A helical minibinder against the exodeoxyribonuclease 7 small subunit

The starting design, an 84-residue minibinder, lays its first and fourth helices against the helices of its target, the exodeoxyribonuclease 7 small subunit from Bacteriovoracales. All structures and changes in binding described here come from computation, not measurement.

Target sequence: MAKFNFEASMESLENIVKGLETGELSLDESIKNFEQGAKIYKDCKKYLGEVEKKVQVLTDSLEESALDD

Starting design: SKKDIEKLIIEALIIAGADDKEIKEIVKAFNEGKSFKDIAAHFKKRAKELEKLEEAVKNNPEKGALVKVAIRLFKFSIKVLAKQ

Structure prediction before any mutation:
Amino acid sequence: MAKFNFEASMESLENIVKGLETGELSLDESIKNFEQGAKIYKDCKKYLGEVEKKVQVLTDSLEESALDD
Amino acid sequence: SKKDIEKLIIEALIIAGADDKEIKEIVKAFNEGKSFKDIAAHFKKRAKELEKLEEAVKNNPEKGALVKVAIRLFKFSIKVLAKQ
């Protein structure tokens, strides 16, 4: 299924960047691969932001419970 | 092509954390004939901001790794613009 896999996405992103950095791609190929990398980057960033949000909600909930005590 | 370079500019600015207003302004300038050299100079300023972000998150392994890759992608875009 289309579940996000951060580790696999980072590996794909690293491989794309390495390919771009070789200087062996045509301009069209470079732009195509850059576009793919940008999409993966955006997905990774969104995922980390979602994880950070969930941690903050849990922290706030724990803080709230302690105050109630 | 010019359309392909426009896409590169947009995606690079998104990676660098530019908001929609900045992206629209740079794309407008590009379409109005602003030189690739001038756009690359703007991108070099943005690269300095990404380097500051890298320092700020270097103690977070996941964020650090992602920002390092973002810097490499963004610097590649500068290289492309400078060659056009």

Binder helix 1 runs along target I31, F34, A38 and Y41, while helix 4 covers target M10, L13, V17 and L20 and also reaches F34 and Y41. Salt bridges flank this hydrophobic surface. Each step makes two mutations in the baseline, the best binder so far.

Step 1. L8->T and V69->H replace side chains resting on target F34 and L13, respectively. According to the structural model, binding decreases sharply. No reliable bound arrangement emerges, so new contacts cannot be assigned. Putting polar groups on both hydrophobic patches is the likely cause.

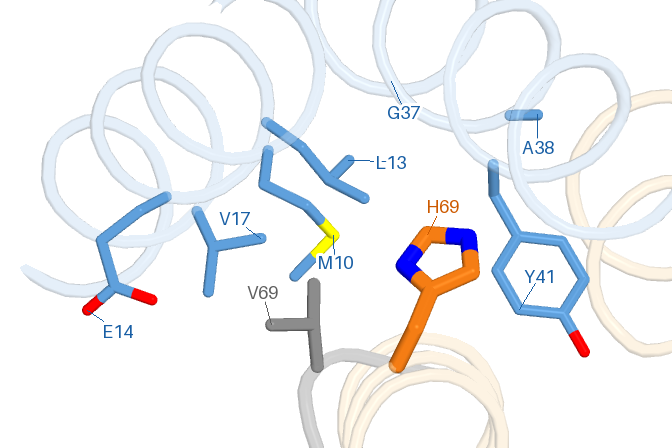
V69->H overlaid on the earlier design's pose near target L13 and V17, with the old side chain gray, the new one orange and target residues blue. Throughout, dashed lines are the polar contacts of just the one model drawn; the text counts only contacts that most of the models share.

Step 2. K3->E alters a position with no lasting target contact. E11->N removes an acid that touches target F34 and A38 and pairs with K42, but lies near the like charge of E35. Predicted affinity shows no real departure from the baseline, which stands. N11 lies against target F34, E35 and A38, and losing the repulsion may offset losing the salt bridge.

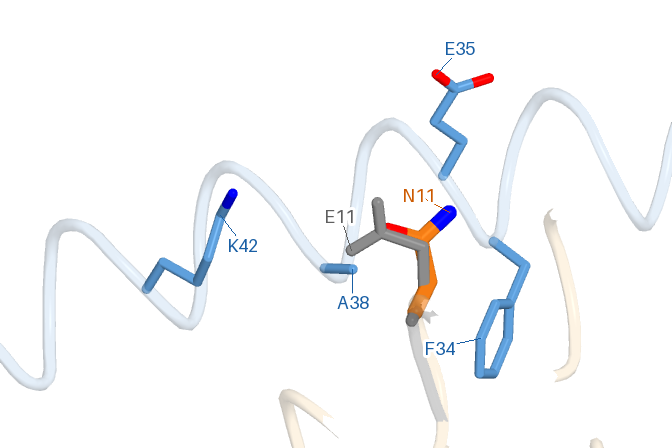
E11->N beside target F34, E35, A38 and K42.

Step 3. L53->E lies away from the interface, and F76->I replaces a ring touching target L20 and S30. Predicted binding stays put, and neither mutation is kept. I76 retains target L20 and meets E21, while binder Q84 settles on L27. An aromatic ring seems dispensable at 76.

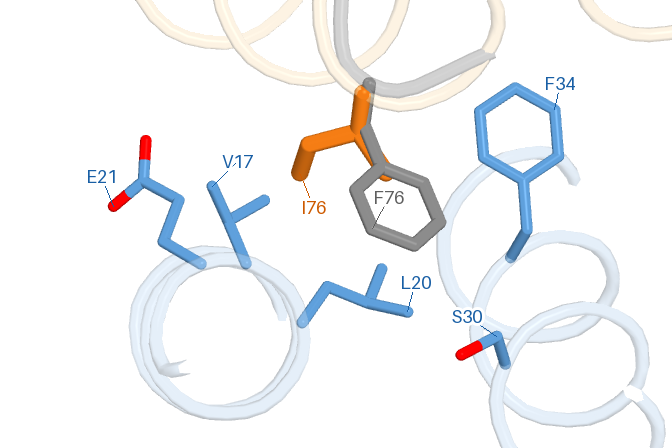
F76->I near target L20, E21 and S30.

Step 4. A12->D and I14->F change residues touching target F34 and K42, respectively. In the model, the pair decreases binding and is dropped. Binder F14 adds target Y41, but D12 presses a carboxylate against F34. The cost of stripping water from that charge may outweigh the added packing.

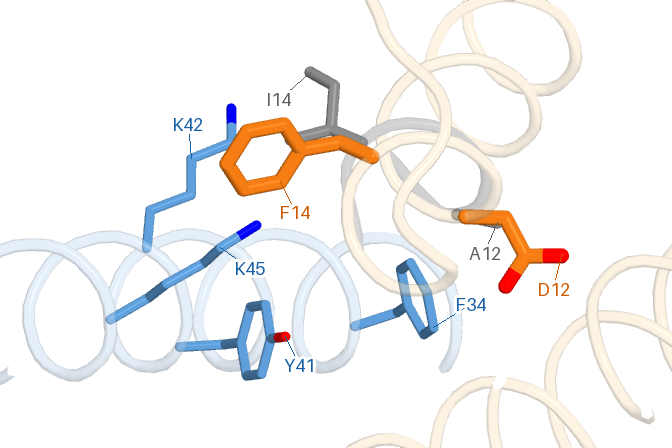
I14->F and A12->D with target F34, Y41 and K42.

Step 5. A65->T enlarges a residue that grazes target M10, and L73->F one that contacts V17 and F34. Predicted affinity is level with the baseline, which remains. T65 rests on M10, and F73 spreads to target L13, I16, L20 and G37, but binder R72 loses its salt bridge to E14. There appears to be room for a ring, without net benefit in this pairing.

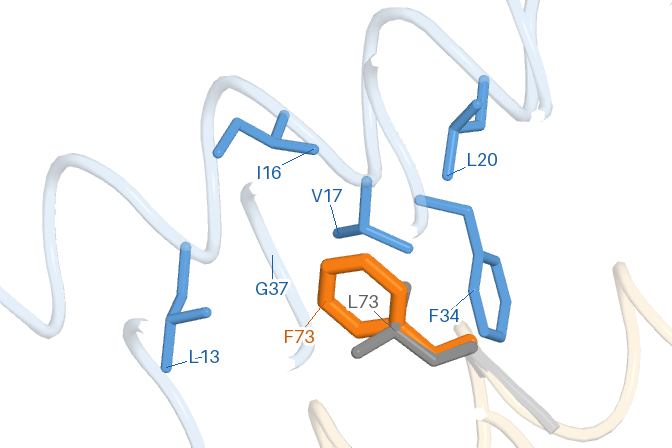
L73->F among target L13, I16, V17, L20, F34 and G37.

Step 6. E62->I changes a residue lying on target F6 and L48. R72->N removes an arginine that touches target V17 and pairs with E14 and E21. Predicted binding goes down, and the pair is discarded. The packing partners of both positions survive, but the short, neutral asparagine forms neither salt bridge, a plausible source of the loss.

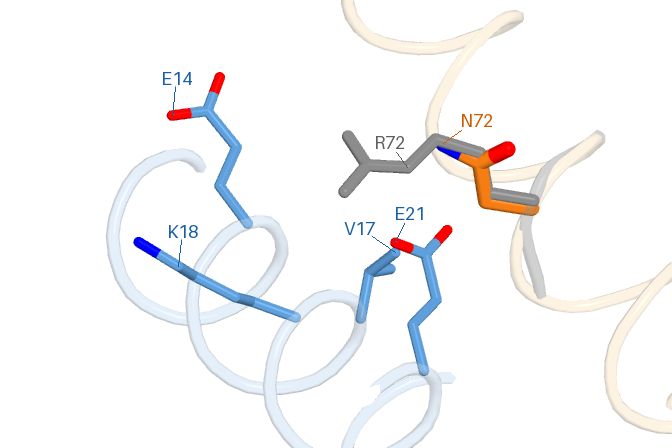
R72->N near target E14, V17 and E21.

Step 7. A65->L and V69->P replace residues that brush target M10 and rest on L13, respectively. According to the model, binding decreases, so the baseline holds. L65 reaches target F6 and P69 keeps L13, but binder E62 leaves F6 and L48. Proline lacks the backbone hydrogen a helix needs and may distort helix 4.

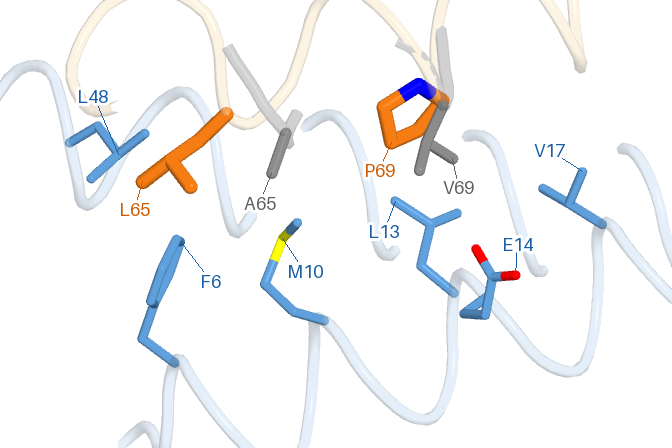
V69->P and A65->L near target F6, M10, L13 and L48.

Step 8. K7->L removes a salt bridge to target E35, and I15->K replaces a side chain nestled among F34, A38 and Y41. Predicted affinity declines steeply, and both are rejected. L7 finds no stable partner, and K15 only grazes target E35. The hydrophobic site probably cannot accommodate a charge, though the lost salt bridge may contribute.

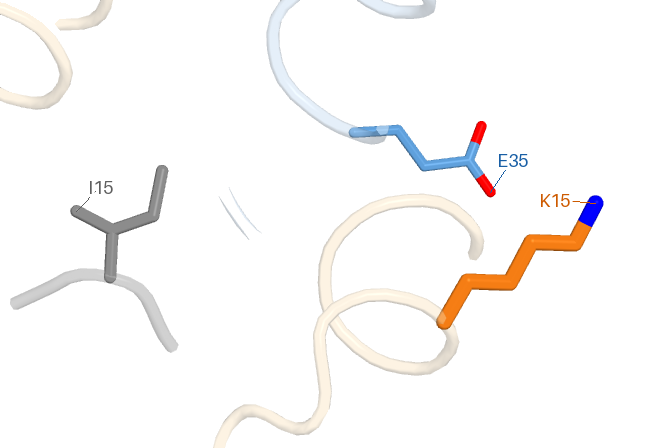
I15->K near target E35, with the old binder overlaid on the new pose.

Step 9. I15->W enlarges the residue on target F34, A38 and Y41, while L66->V shortens one touching M10, Y41, C44 and K45. Predicted binding falls a long way, leaving the baseline in place. W15 adds target L13, G37 and a backbone hydrogen bond to Y41, while V66 trades C44 and K45 for F6 and L48. Despite the new contacts, bulk at one position and lost reach at the other may spoil the fit.

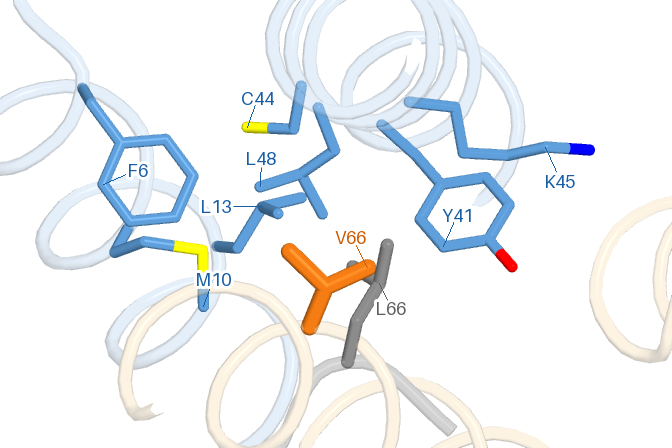
L66->V among target F6, M10, Y41, C44, K45 and L48.

Step 10. L8->I reshapes a contact with target F34, and L66->A trims the leucine on M10, Y41, C44 and K45. The model has binding decrease, and neither is retained. I8 adds target I31, but A66 only skims its neighbours, and binder E11, A12 and I15 all leave F34. As in step 9, a shorter residue at 66 may underfill its site.

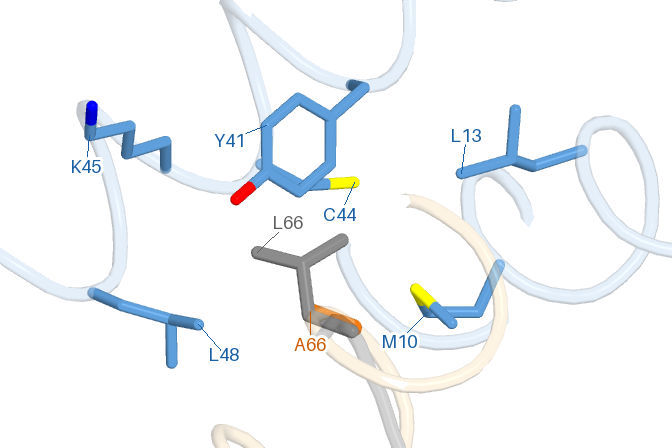
L66->A near target M10, Y41, C44, K45 and L48.

Step 11. A65->I and S77->F enlarge small residues, one barely reaching target M10 and the other touching F34. Predicted affinity declines from the baseline, which is unchanged. I65 now rests on M10, and F77 stays on F34. These contacts do not explain the loss, although crowding is possible.

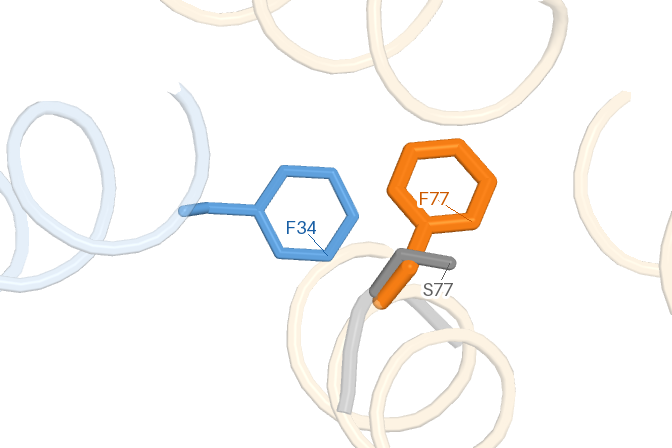
S77->F beside target F34.

Step 12. D4->L replaces an acid touching target I31 and lying near D28. E11->N again removes the acid that sits on target F34 and A38, between E35 and its partner K42. Predicted binding goes up, and this variant becomes the baseline. L4 lies against target D28 and I31, N11 against F34, E35 and A38, and binder L8 gains I31. Relief of charge repulsion and added hydrophobic packing are likely reasons. Step 2 points toward D4->L as the larger contributor, but it is never tested alone.

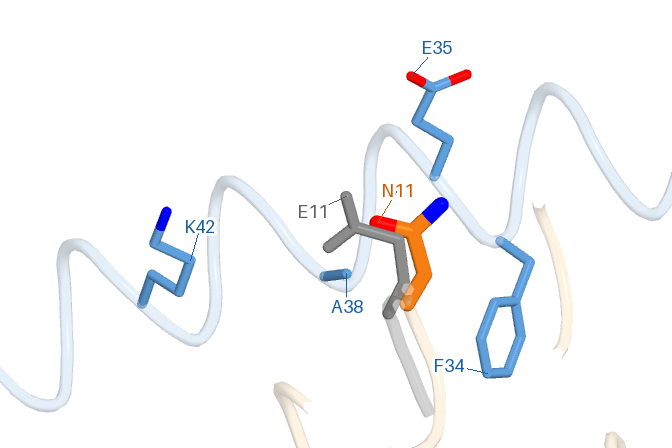
E11->N with target F34, E35, A38 and K42.

Step 13. V69->I extends the residue on target L13, and Q84->M replaces one that grazes L27. According to the model, binding is essentially unaffected, so neither is adopted. I69 adds target M10 and M84 rests on L27, while binder L8 loses I31. Unlike histidine or proline, isoleucine preserves valine's chemistry, which may explain the tolerance.

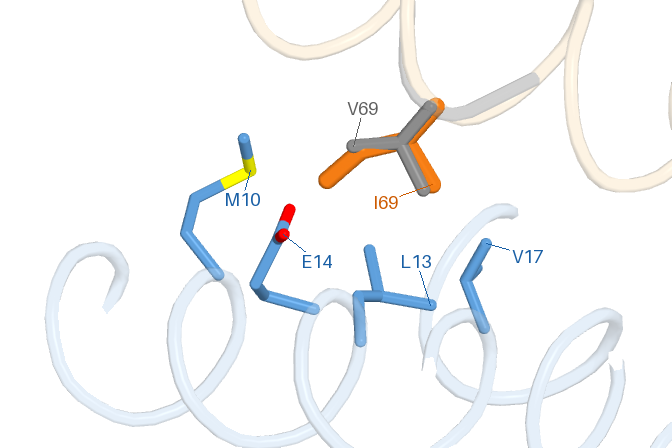
V69->I near target M10, L13 and V17.

Step 14. N11->F changes the residue on target F34, E35 and A38, and L73->Y the one on V17 and F34. Predicted affinity matches the baseline, which stays. F11 keeps the same partners. Y73 spreads much as phenylalanine did and hydrogen-bonds to the backbone of target L13, which may only repay the cost of burying its hydroxyl.

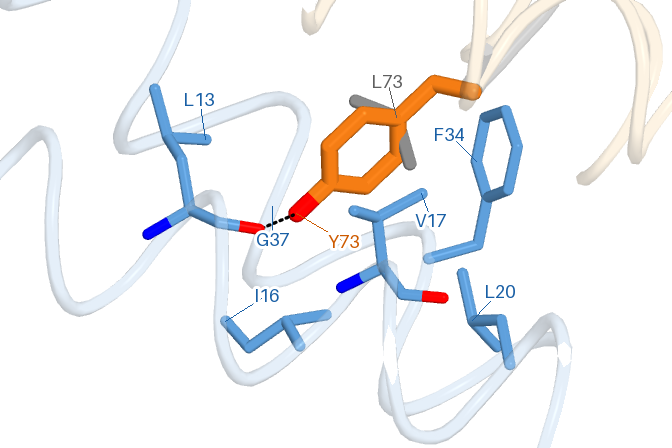
L73->Y among target L13, I16, V17, L20, F34 and G37.

Step 15. F74->M alters a residue without persistent target contact, and F76->I replaces a ring now touching target L20, S30 and F34. Predicted binding rises, and both mutations join the baseline. I76 meets target L20, E21 and F34, and binder Q84 gains L27, while M74 makes no steady contact. Because F76->I brought no gain in step 3, the benefit may depend on M74 adjusting the binder's own packing, or on the mutations from step 12.

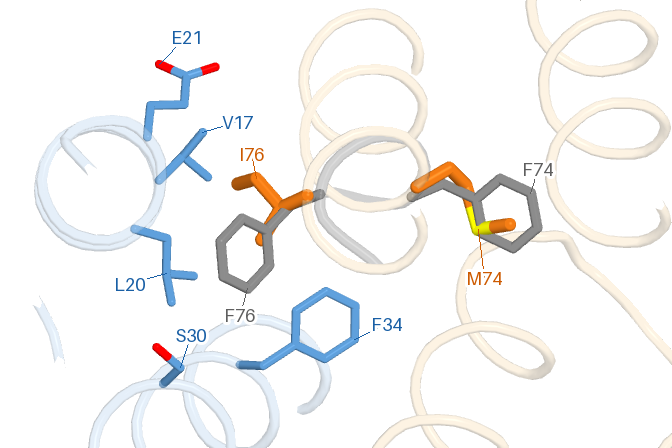
F76->I and F74->M, with target L20, E21, S30 and F34.

Step 16. I5->L reshapes a contact with target L27, and A70->L enlarges one with Y41. In the model, binding decreases, and the pair is set aside. L70 keeps Y41, but L5 only brushes target L27 and I31, and binder L8, N11 and I15 lose I31, E35 and F34, respectively. Either mutation could be unseating helix 1.

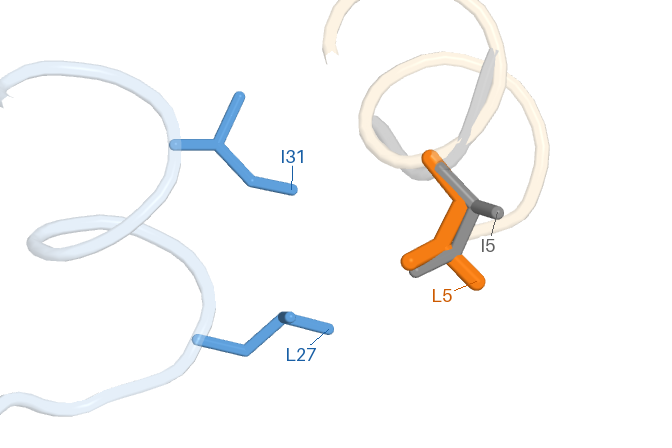
I5->L near target L27 and I31.

Step 17. A12->S and L73->R replace nonpolar residues on target F34, the latter also touching V17. Predicted affinity drops far below the baseline, and both are discarded. R73 keeps its neighbours and hydrogen-bonds to the backbone of F34, but binder S12, I15 and S77 lose contact with that residue. A charge in this hydrophobic centre probably costs more than the bond returns, and serine may add to the penalty.

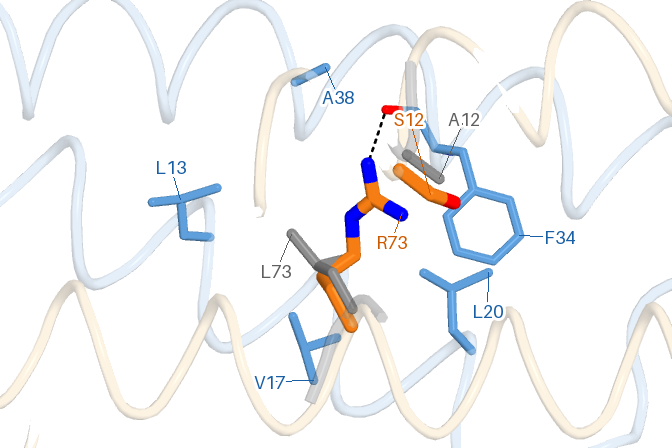
L73->R and A12->S near target V17, L20 and F34.

Step 18. L4->F changes the residue on target I31, and L73->Q the one on V17 and F34. Predicted binding goes down, so the baseline stands. Both keep their partners, and Q73 hydrogen-bonds to the backbone of target G37, but binder L8 loses I31. Glutamine may bury polarity without tyrosine's compensating ring, or F4 may crowd L8.

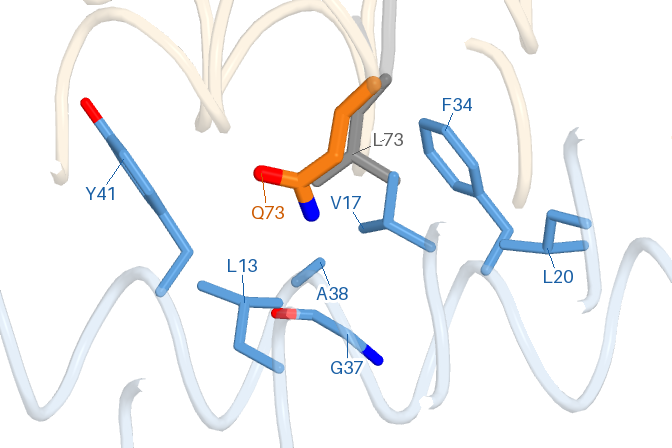
L73->Q among target V17, F34 and G37.

The best design overall comes from step 15 and carries D4->L, E11->N, F74->M and F76->I. It is predicted to bind far better than the start, with a confidently modelled interface.

Final design: SKKLIEKLIINALIIAGADDKEIKEIVKAFNEGKSFKDIAAHFKKRAKELEKLEEAVKNNPEKGALVKVAIRLMKISIKVLAKQ

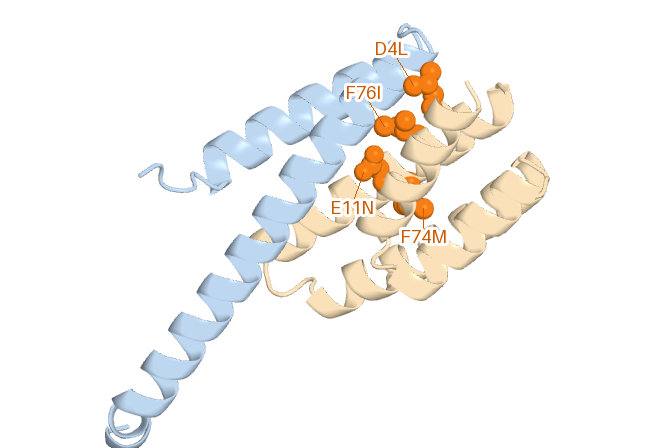
The final complex, with the target pale blue, the binder pale orange and side chains that differ from the start as orange spheres.

The predictions favor a close-fitting nonpolar face over target F34, Y41 and their neighbours, though paired mutations make each position's share an inference. Binder L8, I15, L66 and L73 form its core, with valine or isoleucine at 69 and small residues at 12, 70 and 77. Position 73 tolerates an aromatic ring, and isoleucine at 76 does best alongside M74. At the rim, the models favor leucine at 4 with a neutral residue at 11, near target D28 and E35, and arginine at 72 to pair with E14 and E21. They disfavor charges or small polar groups in the core, proline in helix 4, tryptophan at 15 and shortening L66. Extra contacts or a new hydrogen bond do not in themselves bring stronger predicted binding.